# A minibinder against a bacterial putative pterin-4-alpha-carbinolamine dehydratase

The starting design is a 78-residue minibinder that lays its beta sheet across a helix of the target, a putative pterin-4-alpha-carbinolamine dehydratase from bacteria. All structures and outcomes here are computed, and no experiment supports them.

Target sequence: MADKGLATDTEIQAALAELPGWKRQNNSLQKTFDLKGFKAAMAFAGTVGELADRADHHPDILIQFHKVTITTSSHDKGGITDRDFRLARQIEAAAKDQMA

Starting binder: MTLEELESADYEYLGEMEVSSPSGRRWIAYLFRDEDGRHVIAFIRIDERGRPSPRVPRYRAEIDASDGGPTIRLRYIR

Predicted complex (target, then binder):
Amino acid sequence: MADKGLATDTEIQAALAELPGWKRQNNSLQKTFDLKGFKAAMAFAGTVGELADRADHHPDILIQFHKVTITTSSHDKGGITDRDFRLARQIEAAAKDQMA
Amino acid sequence: MTLEELESADYEYLGEMEVSSPSGRRWIAYLFRDEDGRHVIAFIRIDERGRPSPRVPRYRAEIDASDGGPTIRLRYIR
């Protein structure tokens, strides 16, 4: 959907069914990734930053030693939009080689 | 942000860390202090020939050291 308006609860539930480990929290999509040490966590943050820059949509990133929590929402809209779903899918695709 | 814009920024260099993914993607994470005394982290992607990417995501960084290791909160800045 090209419309950048807020996703409905039904749309969010449908998107989360396709995003393993992601959850809705505080009008955001959130997932914590467990990496193999601090350097791997920093490299994952770099990967997410590259994806976000290409998408022109940037999440909050929290690094707690070997864990990285990604939180994405569309602050200009006050909630979750299709841009958040697309970013989450890209992050999932990238995570597969980081968590192997 | 572009690499050229980062190089012209009025930042104090504090350090760097080279990191790589299992797939071999390489970044240098640079730590700076801005004019207001706040931390900034920029991730510079390095290709296989050692060349930096011209586009560089950067973040306001809040860093807290603890017994369990560092906690870093990153918020993107343009």
């Amino acid at each position: 959907m090209a419309d950048k308006g807020l996703a409905t609860d039904t749309e969010i539930q449908a998107a989360l069914a396709e995003l393993p480990g992601w959850k809705r929290q505080n009008n955001s999509l959130q997932k914590t990734f467990d990496l193999k040490g601090f350097k791997a966590a920093m490299a994952f943050a770099g990967t997410v930053g590259e994806l976000a820059d290409r998408a022109d949509h940037h999440p909050d990133i929290l690094i707690q030693f070997h864990k990285v929590t990604i939180t994405t929402s569309s602050h200009d809209k006050g909630g979750i939009t299709d841009r958040d779903f697309r970013l989450a899918r890209q992050i999932e695709a990238a995570a597969k080689d980081q968590m192997a | 942000m572009t690499l050229e814009e980062l190089e012209s920024a009025d930042y104090e260099y504090l350090g760097e860390m080279e990191v790589s993914s299992p797939s071999g993607r390489r970044w240098i994470a640079y730590l700076f202090r801005d004019e207001d005394g706040r931390h900034v982290i920029a991730f510079i992607r390095i290709d296989e020939r050692g060349r930096p990417s011209p586009r560089v995501p950067r973040y306001r960084a809040e860093i807290d050291a603890s017994d369990g290791g560092p906690t870093i909160r990153l918020r993107y800045i343009r």

Binder Ile72 and Leu74, on strand 5, form backbone hydrogen bonds with target Ile63 and Ile61, pairing the proteins strand to strand. Binder Met17, Val19, Trp27, Phe43 and Pro57 cover the target helix from Phe38 to Gly49, while binder Arg25 and Arg45 form salt bridges with target Glu50. Below, residues belong to the binder unless marked as the target's.

## The sheet over the target helix

Trial 1, p.Glu18Asp, is predicted to improve binding. This strand 1 residue only grazes target Lys39 at either length. Elsewhere, Trp27 gains a hydrogen bond to target Thr47, Arg45 rests against target Glu50, and Arg75 forms a salt bridge with target Asp60. Meanwhile Met17, Pro22 and Ser23 lose contacts with target Lys39, Gln98 and Asp97, respectively. The contacts of position 18 itself do not explain the gain. This variant becomes the current lead.

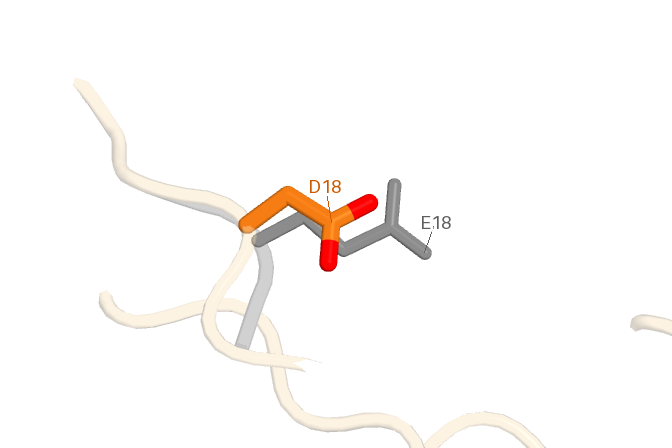
The p.Glu18Asp site, with the old side chain gray and the new one orange; target residues, blue in close-ups, are too distant to draw here. Dashes in these pictures mark polar contacts in a single prediction; some don't hold up in repeat predictions, and the text doesn't count them.

Trial 2, p.Trp27Tyr + p.Pro57Val, comes out ahead in the prediction. On strand 2, tyrosine keeps tryptophan's packing against target Ala43, Gly46, Thr47 and Glu50, still hydrogen-bonds to target Thr47, and adds a hydrogen bond to target Glu50. On strand 4, valine covers target Gly49 as proline does and also reaches target Asp53. Ser21 and Pro22 settle against target Gln98, and Arg25 gains a salt bridge with target Glu50.

The tyrosine hydroxyl plausibly suits this polar part of the helix, and valine generally fits a strand better than proline, but their contributions cannot be separated. Both are carried forward.

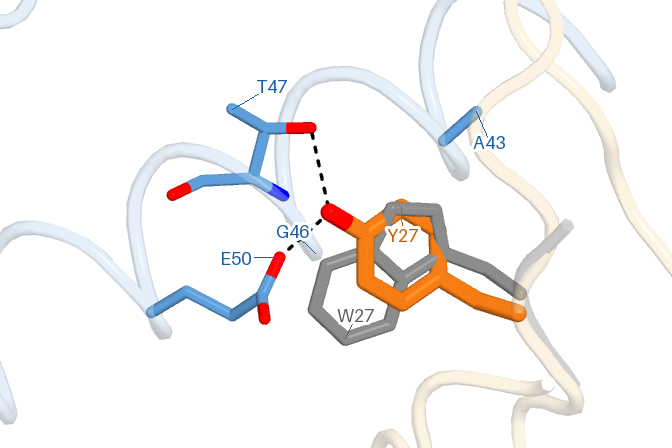
The p.Trp27Tyr substitution with target Ala43, Gly46, Thr47 and Glu50.

Trial 3, p.Ile41Met, gives a predicted gain. Isoleucine on strand 3 has no consistent contact with the target, whereas methionine lies against target Met42. The longer, unbranched side chain probably reaches hydrophobic surface that isoleucine cannot. Met41 joins Asp18, Tyr27 and Val57 in the current lead.

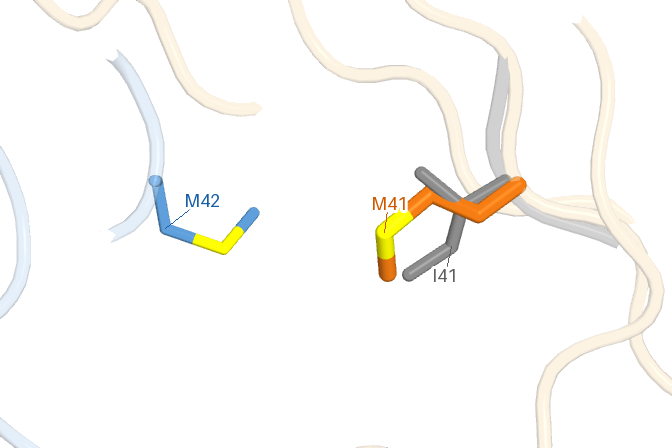
The p.Ile41Met substitution beside target Met42.

## The pairing strand and the C terminus

Trial 4, p.Arg73Leu, leaves predicted binding about the same. Either side chain rests on target Leu62, and Arg75 picks up packing against target Asp60. The aliphatic stem of arginine may already supply what leucine offers here. The current lead keeps Arg73.

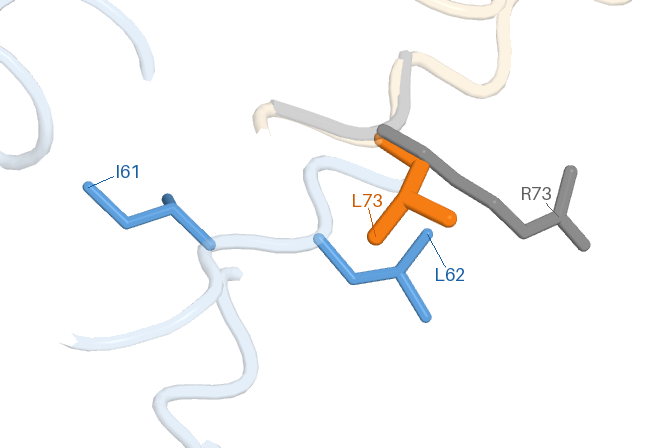
The p.Arg73Leu substitution with target Ile61 and Leu62.

In trial 5, p.Arg78Lys makes no clear difference to the prediction and is not adopted. Neither residue holds a lasting target contact from the end of the chain, and the positive charge is conserved.

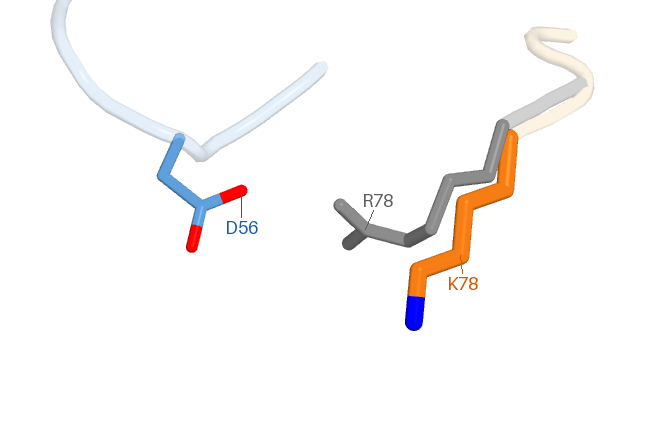
The p.Arg78Lys substitution, with target Asp56 drawn.

## Strand 1 and the charges along the helix

Trial 6, p.Asp18Glu + p.Ser20Ala, comes out level with the current lead in the prediction. Position 18 still skims target Lys39. Ser20 brushes target Lys39, Ala40 and Ala43, and alanine retains only the last of these. Restoring glutamate has no evident cost in this setting, which cautions against treating Asp18 as essential. Neither substitution is kept.

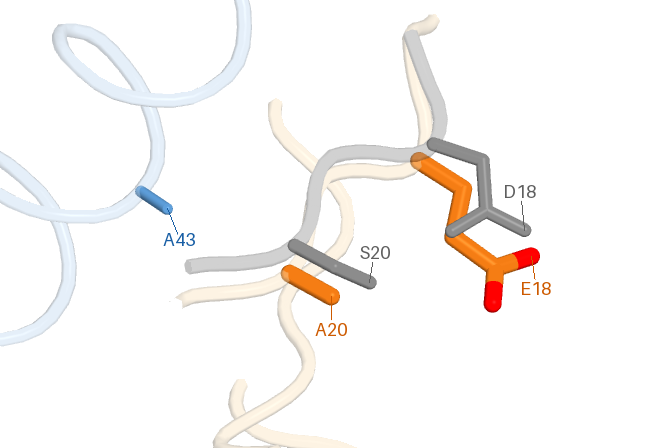
The p.Asp18Glu + p.Ser20Ala substitutions with target Ala43.

Trial 7, p.Ser20Arg + p.Arg55Asn, is expected to leave affinity much as it is. Arginine at position 20 makes only glancing contact with target Ala43. Asparagine at loop position 55 gives up the salt bridge with target Asp53 and finds no other steady partner. That bridge may be worth little, although compensation between the substitutions is possible. The current lead stands.

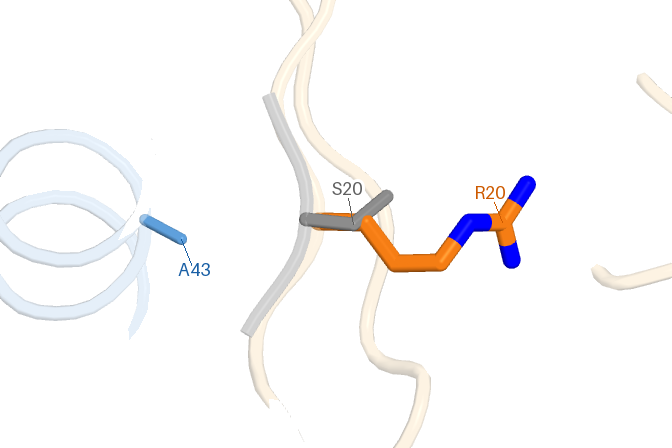
The p.Ser20Arg substitution near target Ala43.

With p.Arg45His in trial 8, predicted binding holds steady. Histidine on strand 3 preserves the packing against target Glu50 but loses the salt bridge. Surface ion pairs compete with water and often yield little net benefit, which may apply here. Arg45 stays.

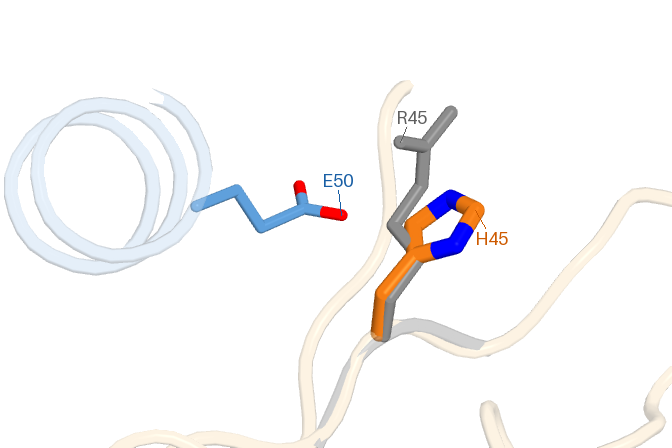
The p.Arg45His substitution beside target Glu50.

## Along the target strand

Trial 9, p.Gly68Met, brings neither a predicted gain nor a loss. Glycine in this loop scarcely meets target Phe65, while methionine packs against it, and Ser23 gains a hydrogen bond to target Asp97. The new contacts may be too peripheral to matter, and the substitution is set aside.

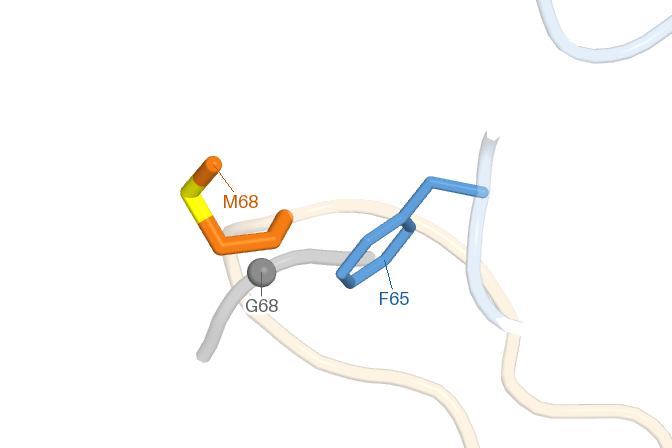
The p.Gly68Met substitution next to target Phe65.

Trial 10, p.Thr71Lys, is neutral in the prediction. Threonine on strand 5 lightly touches target Leu62, Ile63 and Gln64, and lysine lies more fully along target Leu62 and Gln64. The cost of ordering a flexible side chain could offset that packing. The current lead retains Thr71.

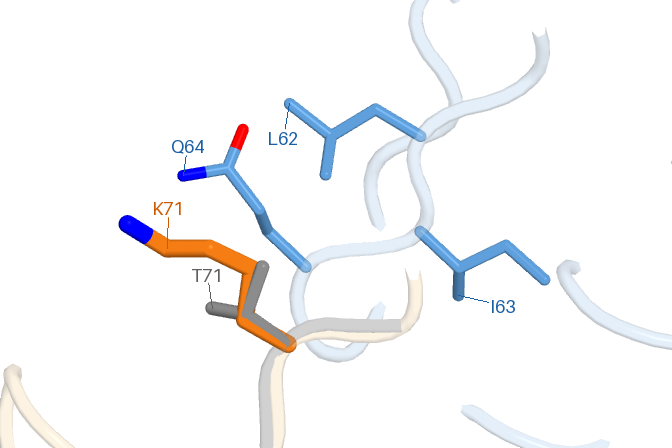
The p.Thr71Lys substitution with target Leu62, Ile63 and Gln64.

## The helix-facing surface and the periphery

In trial 11, p.Phe43Leu leaves expected affinity about unchanged. Leucine on strand 3 still covers target Ala45 and Gly46 but lacks the ring's contact with target Met42. Ile72 now meets target Met42 and Arg55 packs against target Asp53, while Pro22 and Val57 release target Gln98 and Gly49. Neighbouring residues seem able to compensate for a smaller hydrophobic side chain. Phe43 remains.

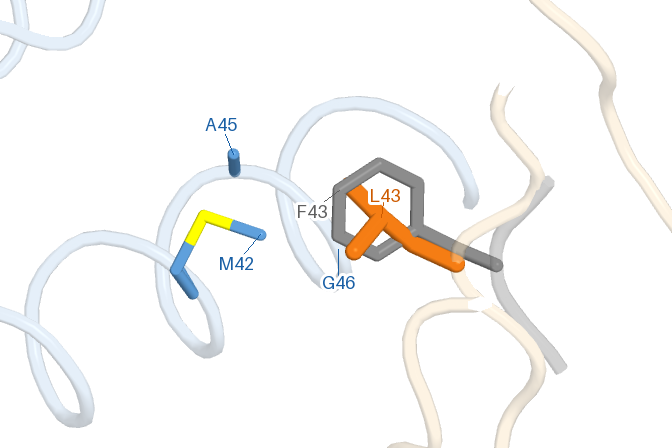
The p.Phe43Leu substitution with target Met42, Ala45 and Gly46.

Trial 12, p.Ser20Phe, ties with the current lead in the prediction and is not kept. Of serine's faint contacts, the ring retains only target Ala43, suggesting that bulk here finds little to engage. Tyr27 loses its hydrogen bond to the backbone of target Thr47 without an evident penalty.

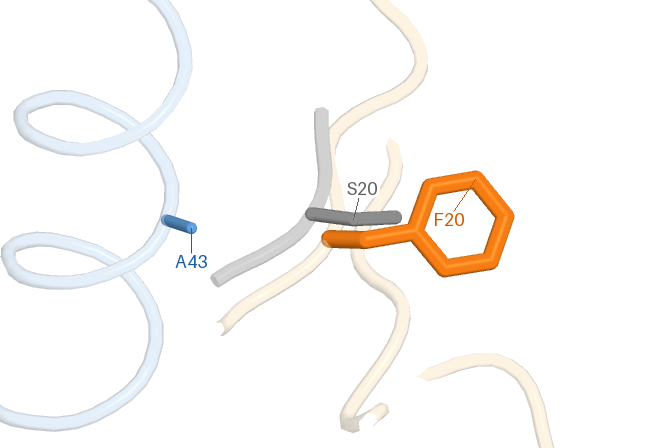
The p.Ser20Phe substitution near target Ala43.

Trial 13, p.Arg78Tyr, is predicted to impair binding. Neither terminal residue contacts the target consistently, though Met17 loses the packing against target Lys39 that it has in the current lead. The local contacts offer no explanation. Since lysine is tolerated, a preference for positive charge is possible but unproven. Arg78 stays.

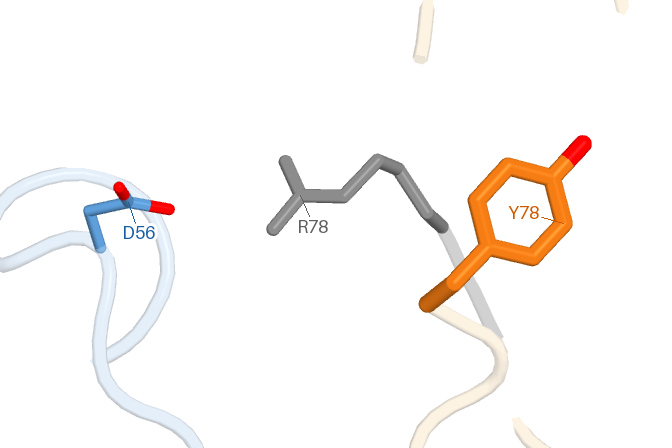
The p.Arg78Tyr substitution, with target Asp56 drawn.

For trial 14, p.Arg45Asn, the prediction shows no real change. Asparagine keeps contact with target Glu50 without the salt bridge, and Arg25 comes close to the like-charged target Arg54. Together with the histidine variant, this suggests that the charge at position 45 is dispensable. The current lead is unchanged.

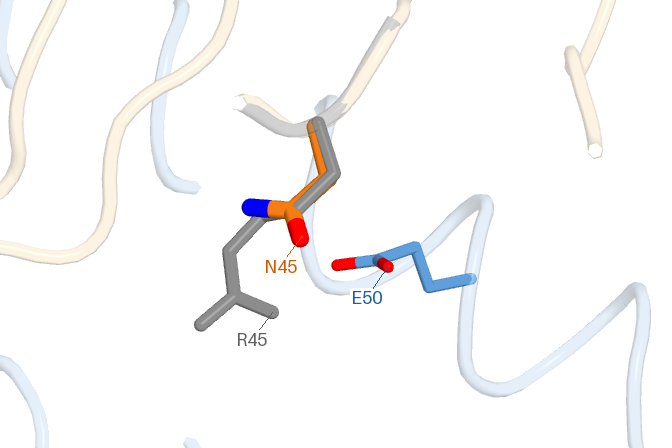
The p.Arg45Asn substitution beside target Glu50.

Trial 15, p.Asp67Gly, has no appreciable effect on predicted binding. This loop position has no stable target contact before or after, so removing the side chain presumably takes nothing from the interface. Asp67 is retained.

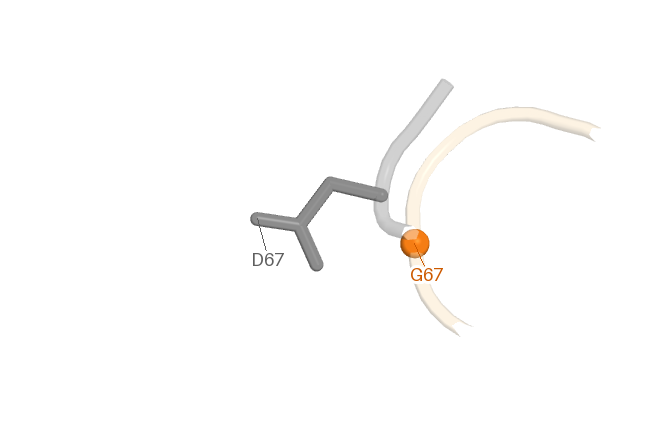
The p.Asp67Gly site, with no target residue near enough to draw.

In trial 16, p.Asp18Trp matches the current lead in predicted binding and is not adopted. Even tryptophan only grazes target Lys39, as aspartate does, while Arg25 again approaches target Arg54. Position 18 appears to have little direct role in recognition.

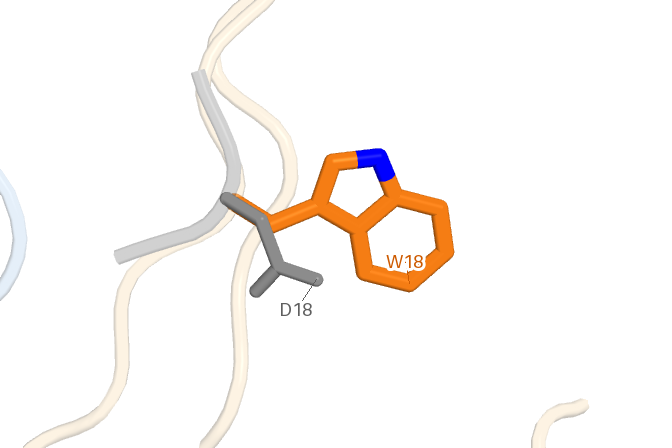
The p.Asp18Trp site, with no target residue within drawing range.

## Between the target helix and strand

Trial 17, p.Phe43Tyr + p.Leu74Tyr, is expected to reduce affinity. Tyr43 adds a hydrogen bond to the backbone of target Met42 but loses target Ala45. Tyr74 keeps leucine's backbone pairing and packing with target Ile61 and extends to target Ala45 and Ile63. Tyr59 gains hydrogen bonds to the backbone of target Ala45 and Gly49, and Val57 meets target Glu50.

Against these additions, Met41 leaves target Met42, Tyr27 stops packing against target Thr47, and Arg55 loses its bridge to target Asp53. The larger side chains may crowd the interface and shift the sheet, though neither can be blamed alone. Both are dropped.

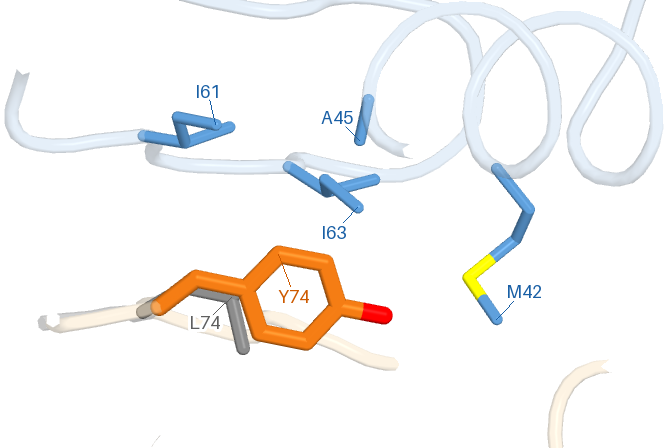
The p.Leu74Tyr substitution with target Met42, Ala45, Ile61 and Ile63.

Trial 18, p.Val57Tyr + p.Arg75Asn, comes out behind in the prediction. Where valine covers target Gly49 and Asp53, tyrosine lies over target Gly46, Gly49 and Glu50 and hydrogen-bonds to the backbone of target Gly46. Asn75 turns a faint contact with target Asp60 into a hydrogen bond. Tyr27, however, loses its packing against target Ala43 and its bond to the backbone of target Thr47.

The new ring may compete with Tyr27 for the same stretch of helix, but the effect of Asn75 is not isolated. The lost backbone bond is unlikely to be the whole cause, since p.Ser20Phe removes it without a predicted loss. Neither substitution is kept.

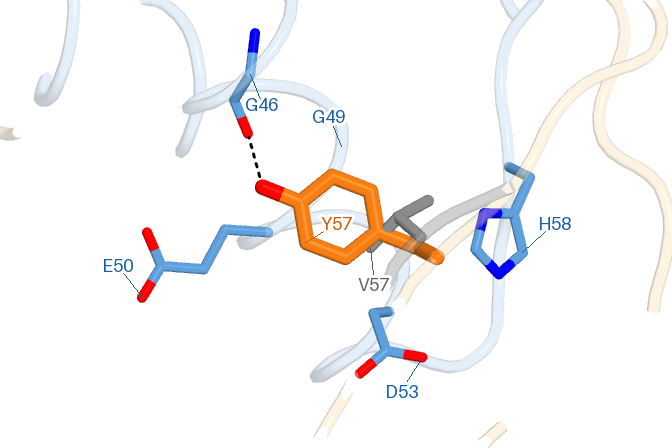
The p.Val57Tyr substitution with target Gly46, Gly49, Glu50, Asp53 and His58.

## The whole interface

The best design is the one from trial 3, carrying p.Glu18Asp + p.Trp27Tyr + p.Ile41Met + p.Pro57Val. It comes out far ahead of the starting design in the prediction, and its interface is modelled with confidence.

Final binder: MTLEELESADYEYLGEMDVSSPSGRRYIAYLFRDEDGRHVMAFIRIDERGRPSPRVVRYRAEIDASDGGPTIRLRYIR

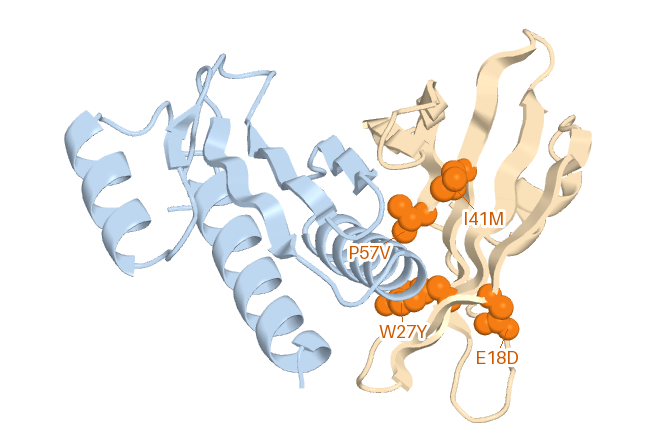
The final complex, with the target pale blue, the binder pale orange and the side chains that differ from the start as orange spheres.

The predictions favor a binder that pairs with the target strand and spreads a close-fitting sheet over the helix. Ile72 and Leu74 supply the backbone pairing to target Ile63 and Ile61, supported by Tyr59 on target Ile61 and Tyr76 on target His58. Met17 and Val19 cover the helix around target Phe38 to Ala43. Most of these positions are never varied, so their roles rest on the modelled structure.

The clearest preference is for a long, flexible hydrophobic side chain at position 41, where methionine reaches target Met42. Tyrosine at 27, combining a flat ring with hydrogen bonds to target Thr47 and Glu50, is favored together with a compact valine at 57. Position 43 accepts either phenylalanine or leucine over target Ala45 and Gly46.

Aspartate at 18 brings a predicted gain in the starting design, but later variants show no firm requirement for it. The predictions are largely indifferent to the salt bridges from positions 45 and 55, to the substitutions tried at 20, 67 and 73, and to extra packing from 68 and 71. They disfavor tyrosine at 78, tyrosines at 43 and 74 together, and tyrosine at 57 combined with asparagine at 75. Those last two cases suggest avoiding central bulk that displaces Tyr27 or Met41, even when it brings new hydrogen bonds.